# Fitting a nanobody to an archaeal nascent polypeptide-associated complex protein

The site on this target, the nascent polypeptide-associated complex protein of an unclassified Candidatus Micrarchaeota archaeon, poses a mixed chemical problem. A helical region offers flexible methionines and leucines, while a set of strands presents branched hydrocarbon side chains among polar groups. A binder must cover nonpolar surface without leaving buried hydrogen-bonding groups unpaired.

Target sequence: MMDPKNLEKMMKQLNQMGLKQRSLDAGRVIIECGAENIIISDPSVMEIEMHGQKSYQISGKVSVSAKINEDDLELIMEQAGASHESAEKALADANGDIAKAILNLKGE

Starting nanobody: DVQLVESGGGLVQPGGSLRLSCAASESIIGLYMMAWYRQGPGEQRELVAVITSIGLAAYADSVKGRFTISRDNAKNMVYLLMSNLRPEDTAVYYCNRLGYEPWGQGTQVTVSS

In silico complex, binder last:
């Protein structure tokens, strides 16, 4: 972190303007874009609120993944006997490879 | 990684104004607190301004009242409006995510008579 003394002073200025902030203990962040998703792993997430408006400052390892298709999730759930949450995680971990997601779920 | 390209620097007389621009390659930049740093000859990089994702800004004492940071998230842009420039404002100016890699090449601002 470069120039930490000036950063500390600037954060104090923001807090005096009524900025509220808290860290979130997030496992990952998924941003759903057009034909693809942006995935941020091992994220640092800070929720920032002022005047009832919330925003999020996010950092972490960024990758891009194919958008999750609900038909694909239903197939995984059916074939592997998995919950929606487990199927979604398995498909994400397999980078959209349905067959790999099913095999991984069955081998557990 | 998000690439950052600074522009708008140049040679200006004391008391003059410049507007620096920072173009980001990815719209994810709109989620970050962004900053302007500067580095004068033989000096360490100094943090001069920050702006939150929702547009709140803060400044170093050395530039408060003379510099205005702003952003246009729809265009993936961050700006620094510099007014009443002084010779000590001479530096390479960088737009950055609070010190995280990567850094852009920066844009040179030179204030001299």
């Amino acid at each position: 972190m470069m120039d930490p003394k000036n950063l500390e002073k600037m954060m104090k200025q923001l807090n005096q303007m009524g900025l509220k902030q808290r860290s979130l203990d997030a496992g990952r962040v998924i941003i759903e874009c057009g034909a693809e998703n942006i995935i941020i792993s091992d994220p640092s997430v800070m929720e920032i609120e002022m005047h009832g408006q919330k925003s999020y400052q996010i950092s972490g390892k960024v990758s891009v993944s194919a958008k999750i298709n609900e038909d694909d999730l239903e197939l995984i759930m059916e074939q592997a006997g998995a919950s929606h949450e487990s199927a979604e995680k398995a498909l994400a971990d397999a980078n959209g490879d349905i067959a790999k997601a099913i095999l991984n779920l069955k081998g557990e | 990684d998000v690439q950052l390209v600074e522009s708008g620097g140049g040679l200006v007389q004391p008391g003059g104004s410049l507007r620096l621009s920072c173009a980001a390659s990815e719209s994810i930049i709109g989620l970050y607190m962004m900053a302007w740093y500067r580095q004068g000859p033989g000096e360490q990089r100094e943090l001069v301004a920050v702006i939150t994702s929702i547009g709140l800004a803060a400044y170093a004492d050395s530039v408060k009242g003379r510099f205005t940071i702003s952003r246009d998230n729809a265009k993936n842009m961050v700006y620094l409006l510099m007014s009443n420039l002084r010779p000590e404002d001479t530096a390479v100016y960088y737009c950055n995510r609070l010190g995280y890699e990567p850094w852009g090449q920066g844009t040179q601002v030179t204030v001299s008579s």

Structures and outcomes alike come from a calculation that scores the predicted interface, not from experiment. Each round mutates the template, the best design so far. Numbering is sequential along each chain rather than by an antibody scheme, and residues belong to the nanobody unless marked as the target's.

## Round 1

The mutations are L56->I in CDR2 and L98->V in CDR3. L56 rests against target M50, while L98 grazes target M1, L7 and Q57. The variant is comparable by the score, so the starting design remains the template. I56 meets target M17 and M50, and V98 meets target L7, suggesting that these aliphatic exchanges are tolerated.

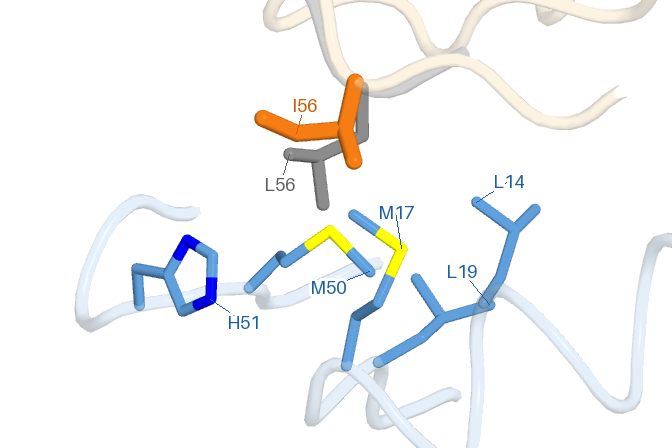
L56->I near target M17, L19 and M50, with the old side chain gray, the new one orange and target residues blue. These views use one predicted model apiece and draw its polar contacts as dashes; the description keeps to bonds found in a majority of the models.

## Round 2

In CDR1, L31->G accompanies M33->Y. L31 brushes target Q57, and M33 lies against target M11. The calculation shows no preference, and the template stands. Y33 keeps the methionine contact and hydrogen-bonds to target Q21, perhaps only repaying the cost of removing water from both polar groups.

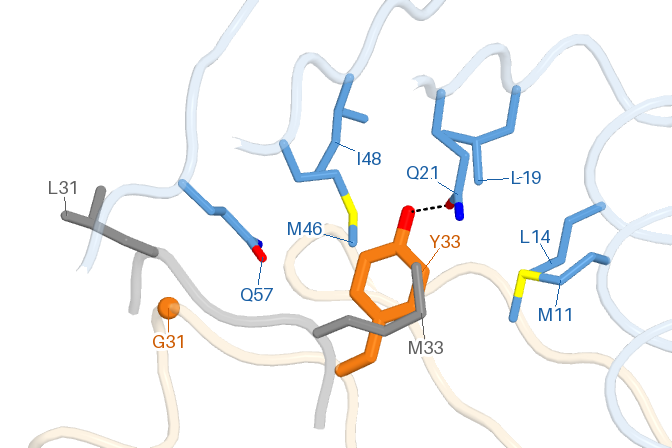
M33->Y and L31->G beside target M11, Q21 and Q57.

## Round 3

Y59->T alters a CDR2 residue whose backbone hydrogen-bonds to target Q13. The score is essentially unchanged, and the mutation is set aside. T59 makes the same bond, which apparently needs no aromatic ring.

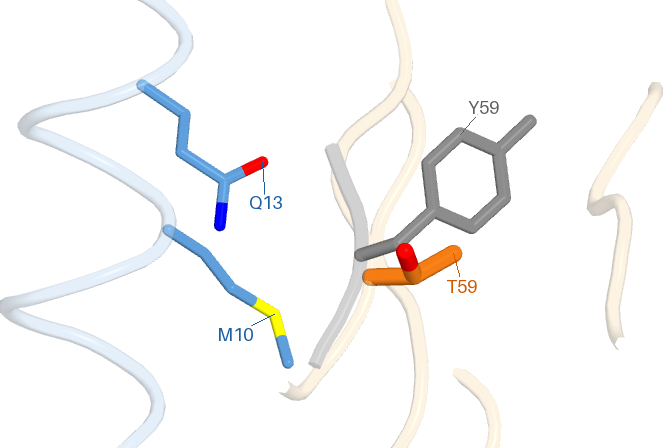
Y59->T beside target M10 and Q13.

## Round 4

I28->T and Y32->S place small hydroxyl side chains in CDR1. I28 has no consistent partner, and Y32 only skims target Q57, I58 and S59. The variant ties with the template, which is retained. Neither new residue holds a lasting contact, so there was probably little to lose.

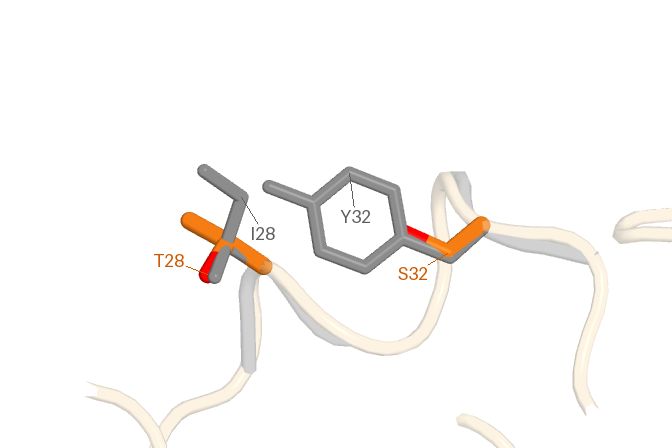
Y32->S and I28->T, with the old binder overlaid on the new pose and no target residue near enough to draw.

## Round 5

S53->F enlarges a CDR2 residue that lightly touches target S55. The calculation is indifferent, and serine stays. F53 lies against target I48 and S55, but why the added contact brings no benefit is unclear.

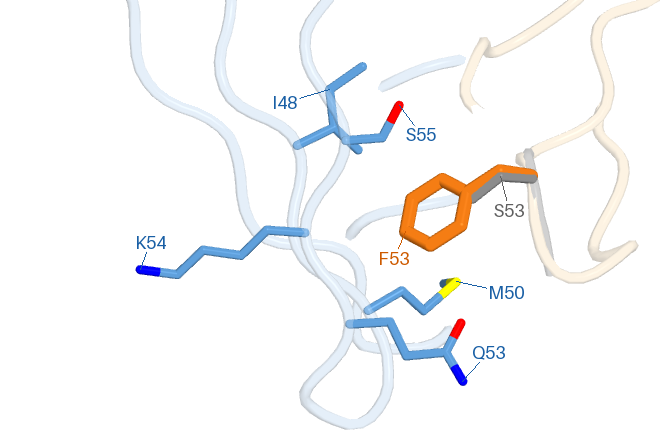
S53->F near target I48 and S55, with the old binder overlaid on the new pose.

## Round 6

L31->M is paired with Y59->P. L31 grazes target Q57, and Y59 has its backbone bond to target Q13. By the score the pair is neutral, and it is not kept. M31 extends over target Q57, I58 and S59. Proline, lacking an amide hydrogen, gives up the bond at 59, and the backbone bond from L47 to target N6 also disappears. Gains and losses may cancel.

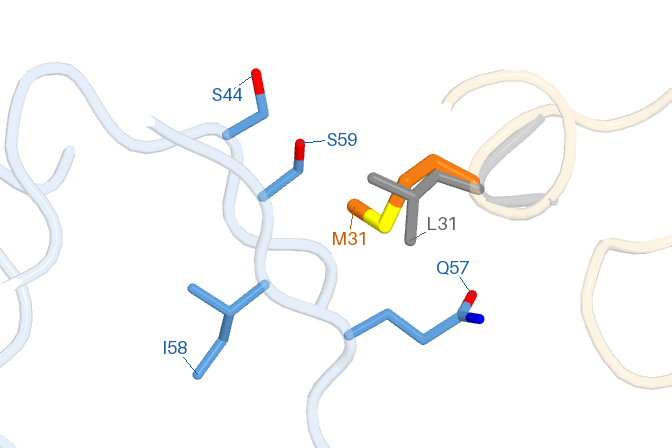
L31->M near target Q57, I58 and S59, with the old binder overlaid on the new pose.

## Round 7

I28->L changes a residue with no regular partner, while Y59->T revisits the one bonded to target Q13. The result is level with the template, which stays. L28 reaches target I31 and I38, and T59 preserves the backbone bond. Reaching these strand isoleucines seems insufficient by itself.

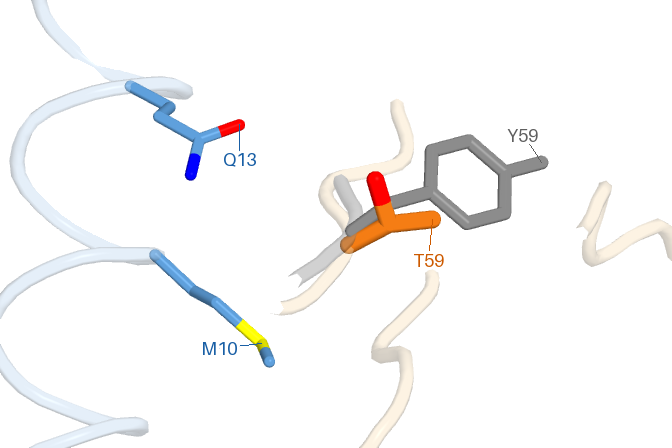
Y59->T with target M10 and Q13.

## Round 8

Y100->I replaces a CDR3 ring in faint contact with target S59. It is neither favored nor disfavored by the calculation, and tyrosine remains. I100 finds no stable partner, and W103 leaves target M2, suggesting that neither contact weighs heavily here.

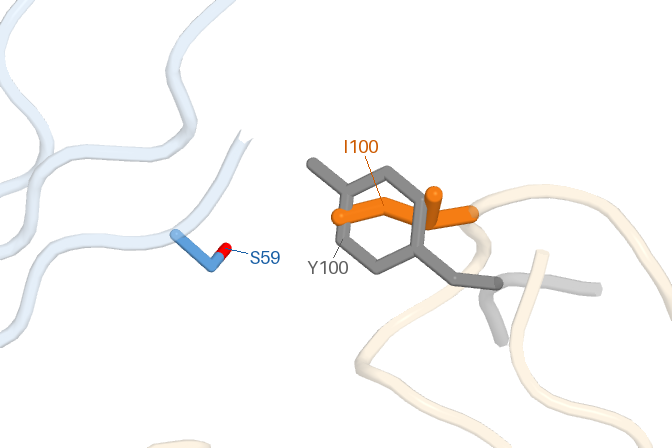
Y100->I beside target S59.

## Round 9

Y32->F and Y59->F each remove a hydroxyl. Y32 skims target Q57, I58 and S59, and Y59 bonds through its backbone to target Q13. The variant is superior by the score, and both mutations enter the template.

F32 settles against target I40, I58 and V62, while F59 keeps the existing bond. In addition, I28 meets target I38, M33 meets target Q57, and L31 forms a backbone-to-backbone hydrogen bond with target I58. Without a hydroxyl to desolvate, ring 32 can plausibly enter the hydrophobic patch and draw CDR1 against the strand, although this round alone cannot separate the two mutations.

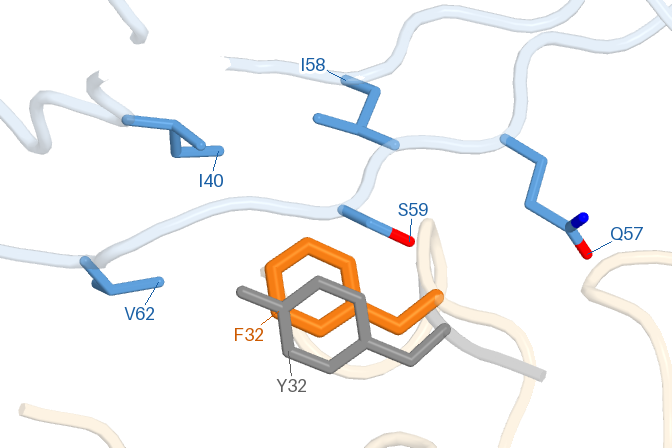
Y32->F among target I40, I58 and V62.

## Round 10

L31->Y changes a residue that now touches target I58 and pairs with its backbone. The score hardly moves, and leucine is retained. Y31 preserves the hydrogen bond while leaning on target I31, so the backbone may matter more here than the side chain.

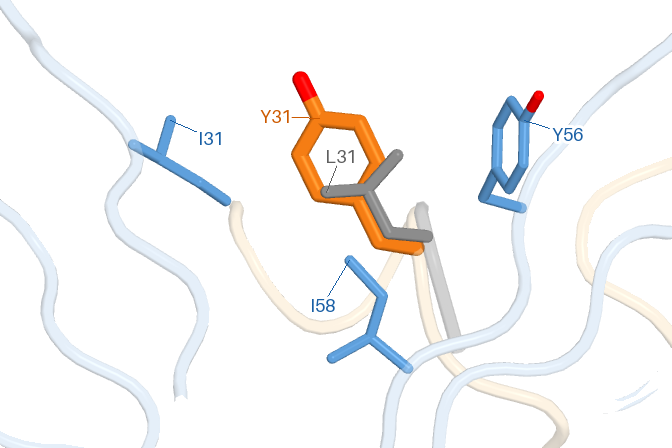
L31->Y near target I31, Y56 and I58.

## Round 11

I28->L comes with S53->T. I28 contacts target I31 and I38, and S53 brushes target I48, S55, Y56 and Q57. The calculation rates the pair about equal to the template, which stands. L28 holds only target I38, whereas T53 gains packing and a backbone hydrogen bond with target Q57, possibly an even trade.

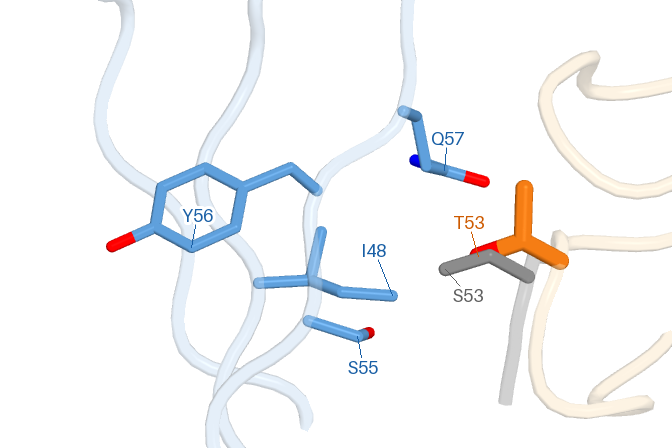
S53->T near target I48, S55, Y56 and Q57.

## Round 12

F32->L and M33->P alter neighbors in CDR1. F32 sits on target I40, I58 and V62, and M33 on target M11 and Q57. This combination is disfavored by the calculation and discarded. Both new residues merely graze target Q57. The L31 backbone bond is lost, as are the contacts of I28 with target I38 and I54 with target I48. A missing ring, proline's constrained backbone or both could unseat the loop.

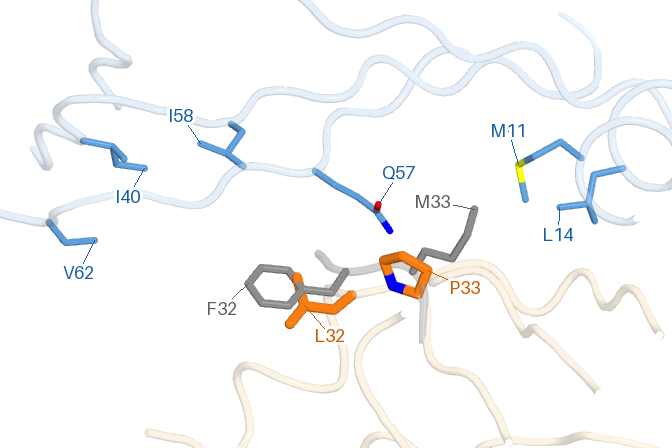
F32->L and M33->P with target M11, I40, Q57, I58 and V62.

## Round 13

T52->M lengthens a CDR2 side chain that touches target L14. The calculation strongly favors it, and M52 joins the template.

Methionine spans target L14 and L19. Nearby, I54 also gains target L19, and S53 contacts target Q57 and hydrogen-bonds to the backbone of target Y56, though L56 leaves target M50. A flexible, unbranched chain probably reaches nonpolar surface that short, polar threonine cannot, seating CDR2 between helix and strands.

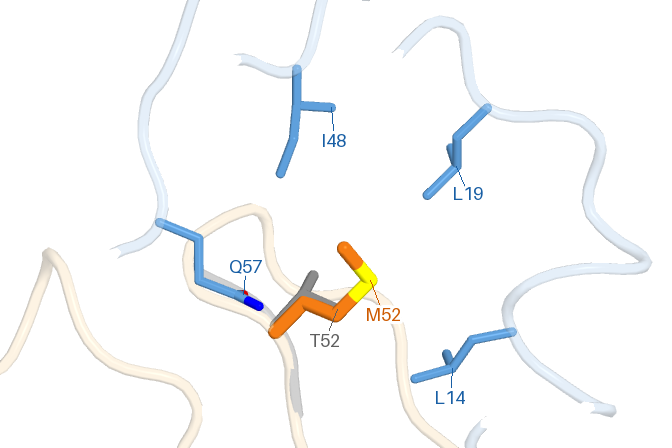
T52->M among target L14, L19, I48 and Q57.

## Round 14

M52->I is combined with A58->N. M52 covers target L14 and L19, while A58, also in CDR2, faces target M10, Q13 and L14 on the helix. The variant is far inferior by the score and is dropped.

I52 contacts target M11 and Q57 instead. N58 hydrogen-bonds to target Q13 and the backbone of target M10, but the backbone bonds from L47 to target N6 and F59 to target Q13 vanish. New contacts from D1 and V2 to target V62 evidently do not compensate. Either branching at 52 or bulk at 58 might disturb the fit.

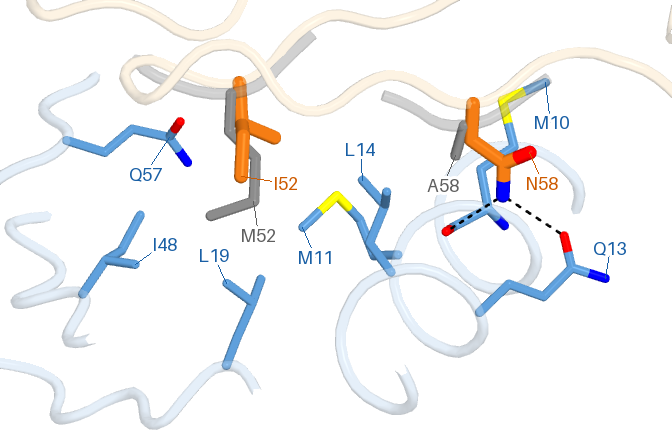
M52->I and A58->N near target M10, M11, Q13, L14, L19 and Q57.

## Round 15

F32->I alone replaces the ring lying on target I40, I58 and V62. It is strongly disfavored by the calculation, so phenylalanine stays. I32 turns to target I48 and Q57, making a backbone bond with the latter. I28 loses target I31 and I38, and L31 no longer pairs with target I58. Hydrophobicity alone seems inadequate, and the ring's reach and flat shape probably hold the loop in place.

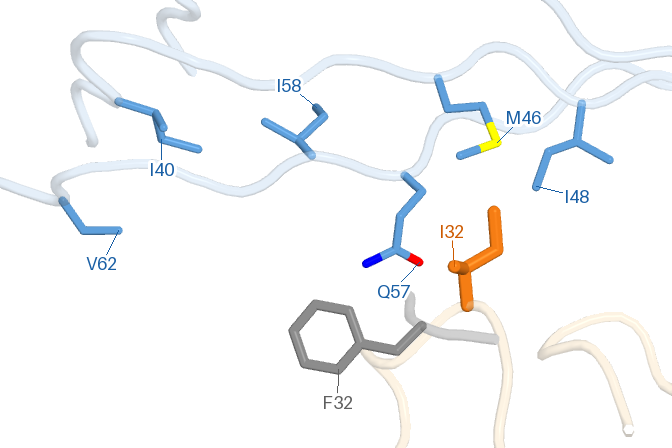
F32->I with target I40, I48, Q57, I58 and V62.

## Round 16

F32->I now accompanies L98->T. F32 occupies its hydrophobic strand patch, and L98 just reaches target M1 and L7. By the score the pair is markedly inferior, leaving the template unchanged. The binder shifts, with I32 against target I48, S55, Y56 and Q57, and T98 without a steady partner. The same I28 and L31 interactions disappear as in round 15, pointing again to the missing ring.

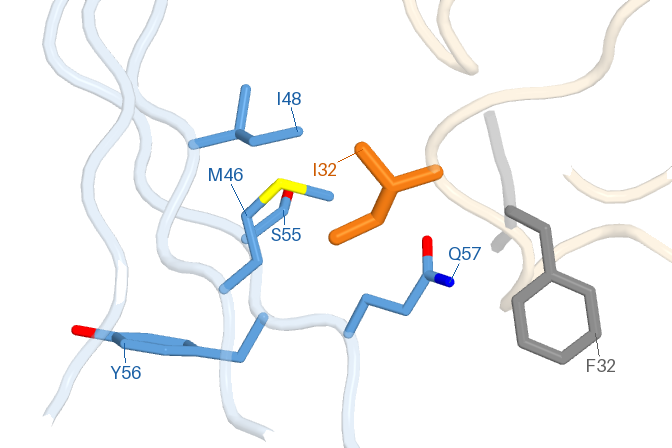
F32->I near target I48, S55, Y56 and Q57, with the old binder overlaid on the new pose.

## Round 17

A58->I enlarges the methyl side chain that meets target M10, Q13 and L14. The calculation disfavors it heavily, and alanine is kept. Isoleucine touches the same residues, but the binder moves: M33 replaces L31 as the backbone partner of target I58, and I28 loses target I31. Extra bulk against the helix may push CDR1 out of register.

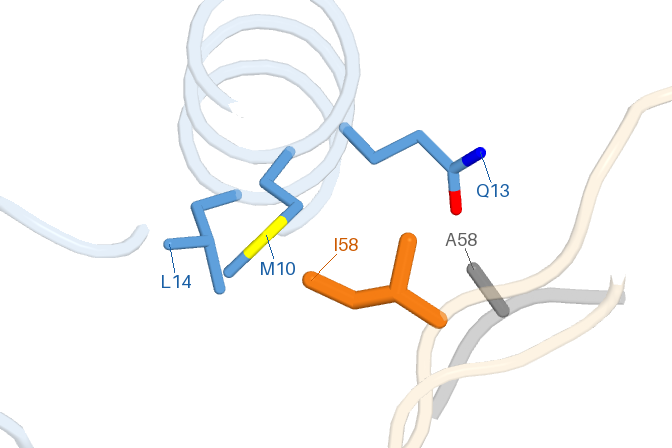
A58->I facing target M10, Q13 and L14.

## Round 18

F59->Y restores the hydroxyl on the residue whose backbone bonds to target Q13. The two versions are equivalent by the score, and F59 remains. The bond persists, and Y100 gains a contact with target K61. This neutral reversal suggests that Y32->F supplied the gain in round 9.

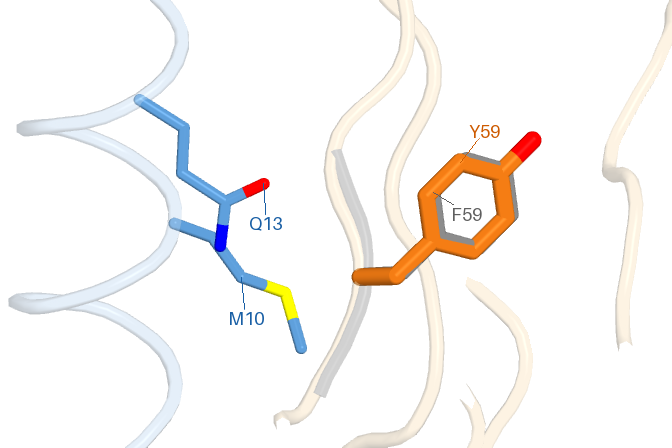
F59->Y beside target M10 and Q13.

## Round 19

L31->P is tested with S53->T. L31 touches and pairs with target I58, while S53 bonds to target Y56 and Q57. The variant is inferior by the score and is not adopted. P31 keeps both interactions, but T53 loses the bond to target Y56, and R97 and Y100 lose theirs to the backbone of target G60. These losses may explain the result, though neither mutation is isolated.

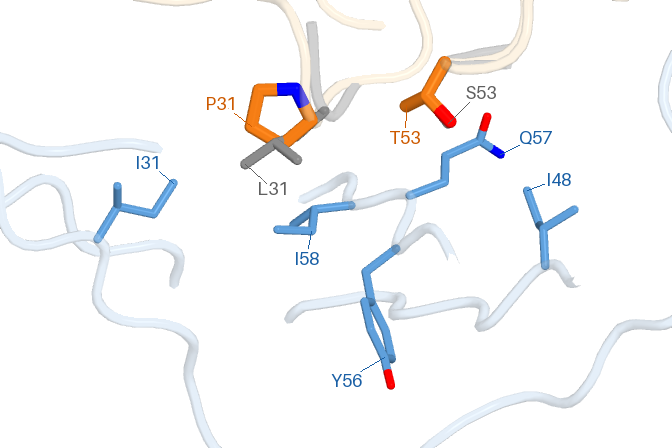
L31->P and S53->T near target Y56, Q57 and I58.

## What the target asks of a binder

The best design carries Y32->F, T52->M and Y59->F. It is far superior to the start by the score, and its interface is predicted with moderate confidence.

Final nanobody: DVQLVESGGGLVQPGGSLRLSCAASESIIGLFMMAWYRQGPGEQRELVAVIMSIGLAAFADSVKGRFTISRDNAKNMVYLLMSNLRPEDTAVYYCNRLGYEPWGQGTQVTVSS

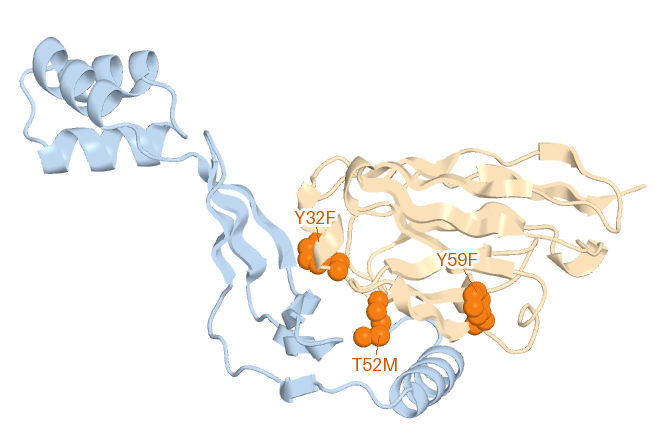
The whole final complex, with the target pale blue, the binder pale orange and side chains that differ from the start as orange spheres.

The predictions favor two hydrophobic anchors: phenylalanine at 32 against target I40, I58 and V62, and flexible methionine at 52 across target L14 and L19. They also favor a small alanine at 58, facing the helix. Around these, hydrogen bonds from L31, S53, R97 and Y100 engage the target's backbone. Framework residues Y37, R45, L47, D61 and W103 contact the target's N-terminal region, though none was mutated.

Position 59 tolerates varied side chains, and 31 accepts several. The calculation argues against tyrosine or branched aliphatic residues at 32, bulk at 58, and changes that disturb the backbone pairing of CDR1. Added contacts alone often leave predicted binding unchanged, while the favored mutations come with a closer fit of the surrounding loop.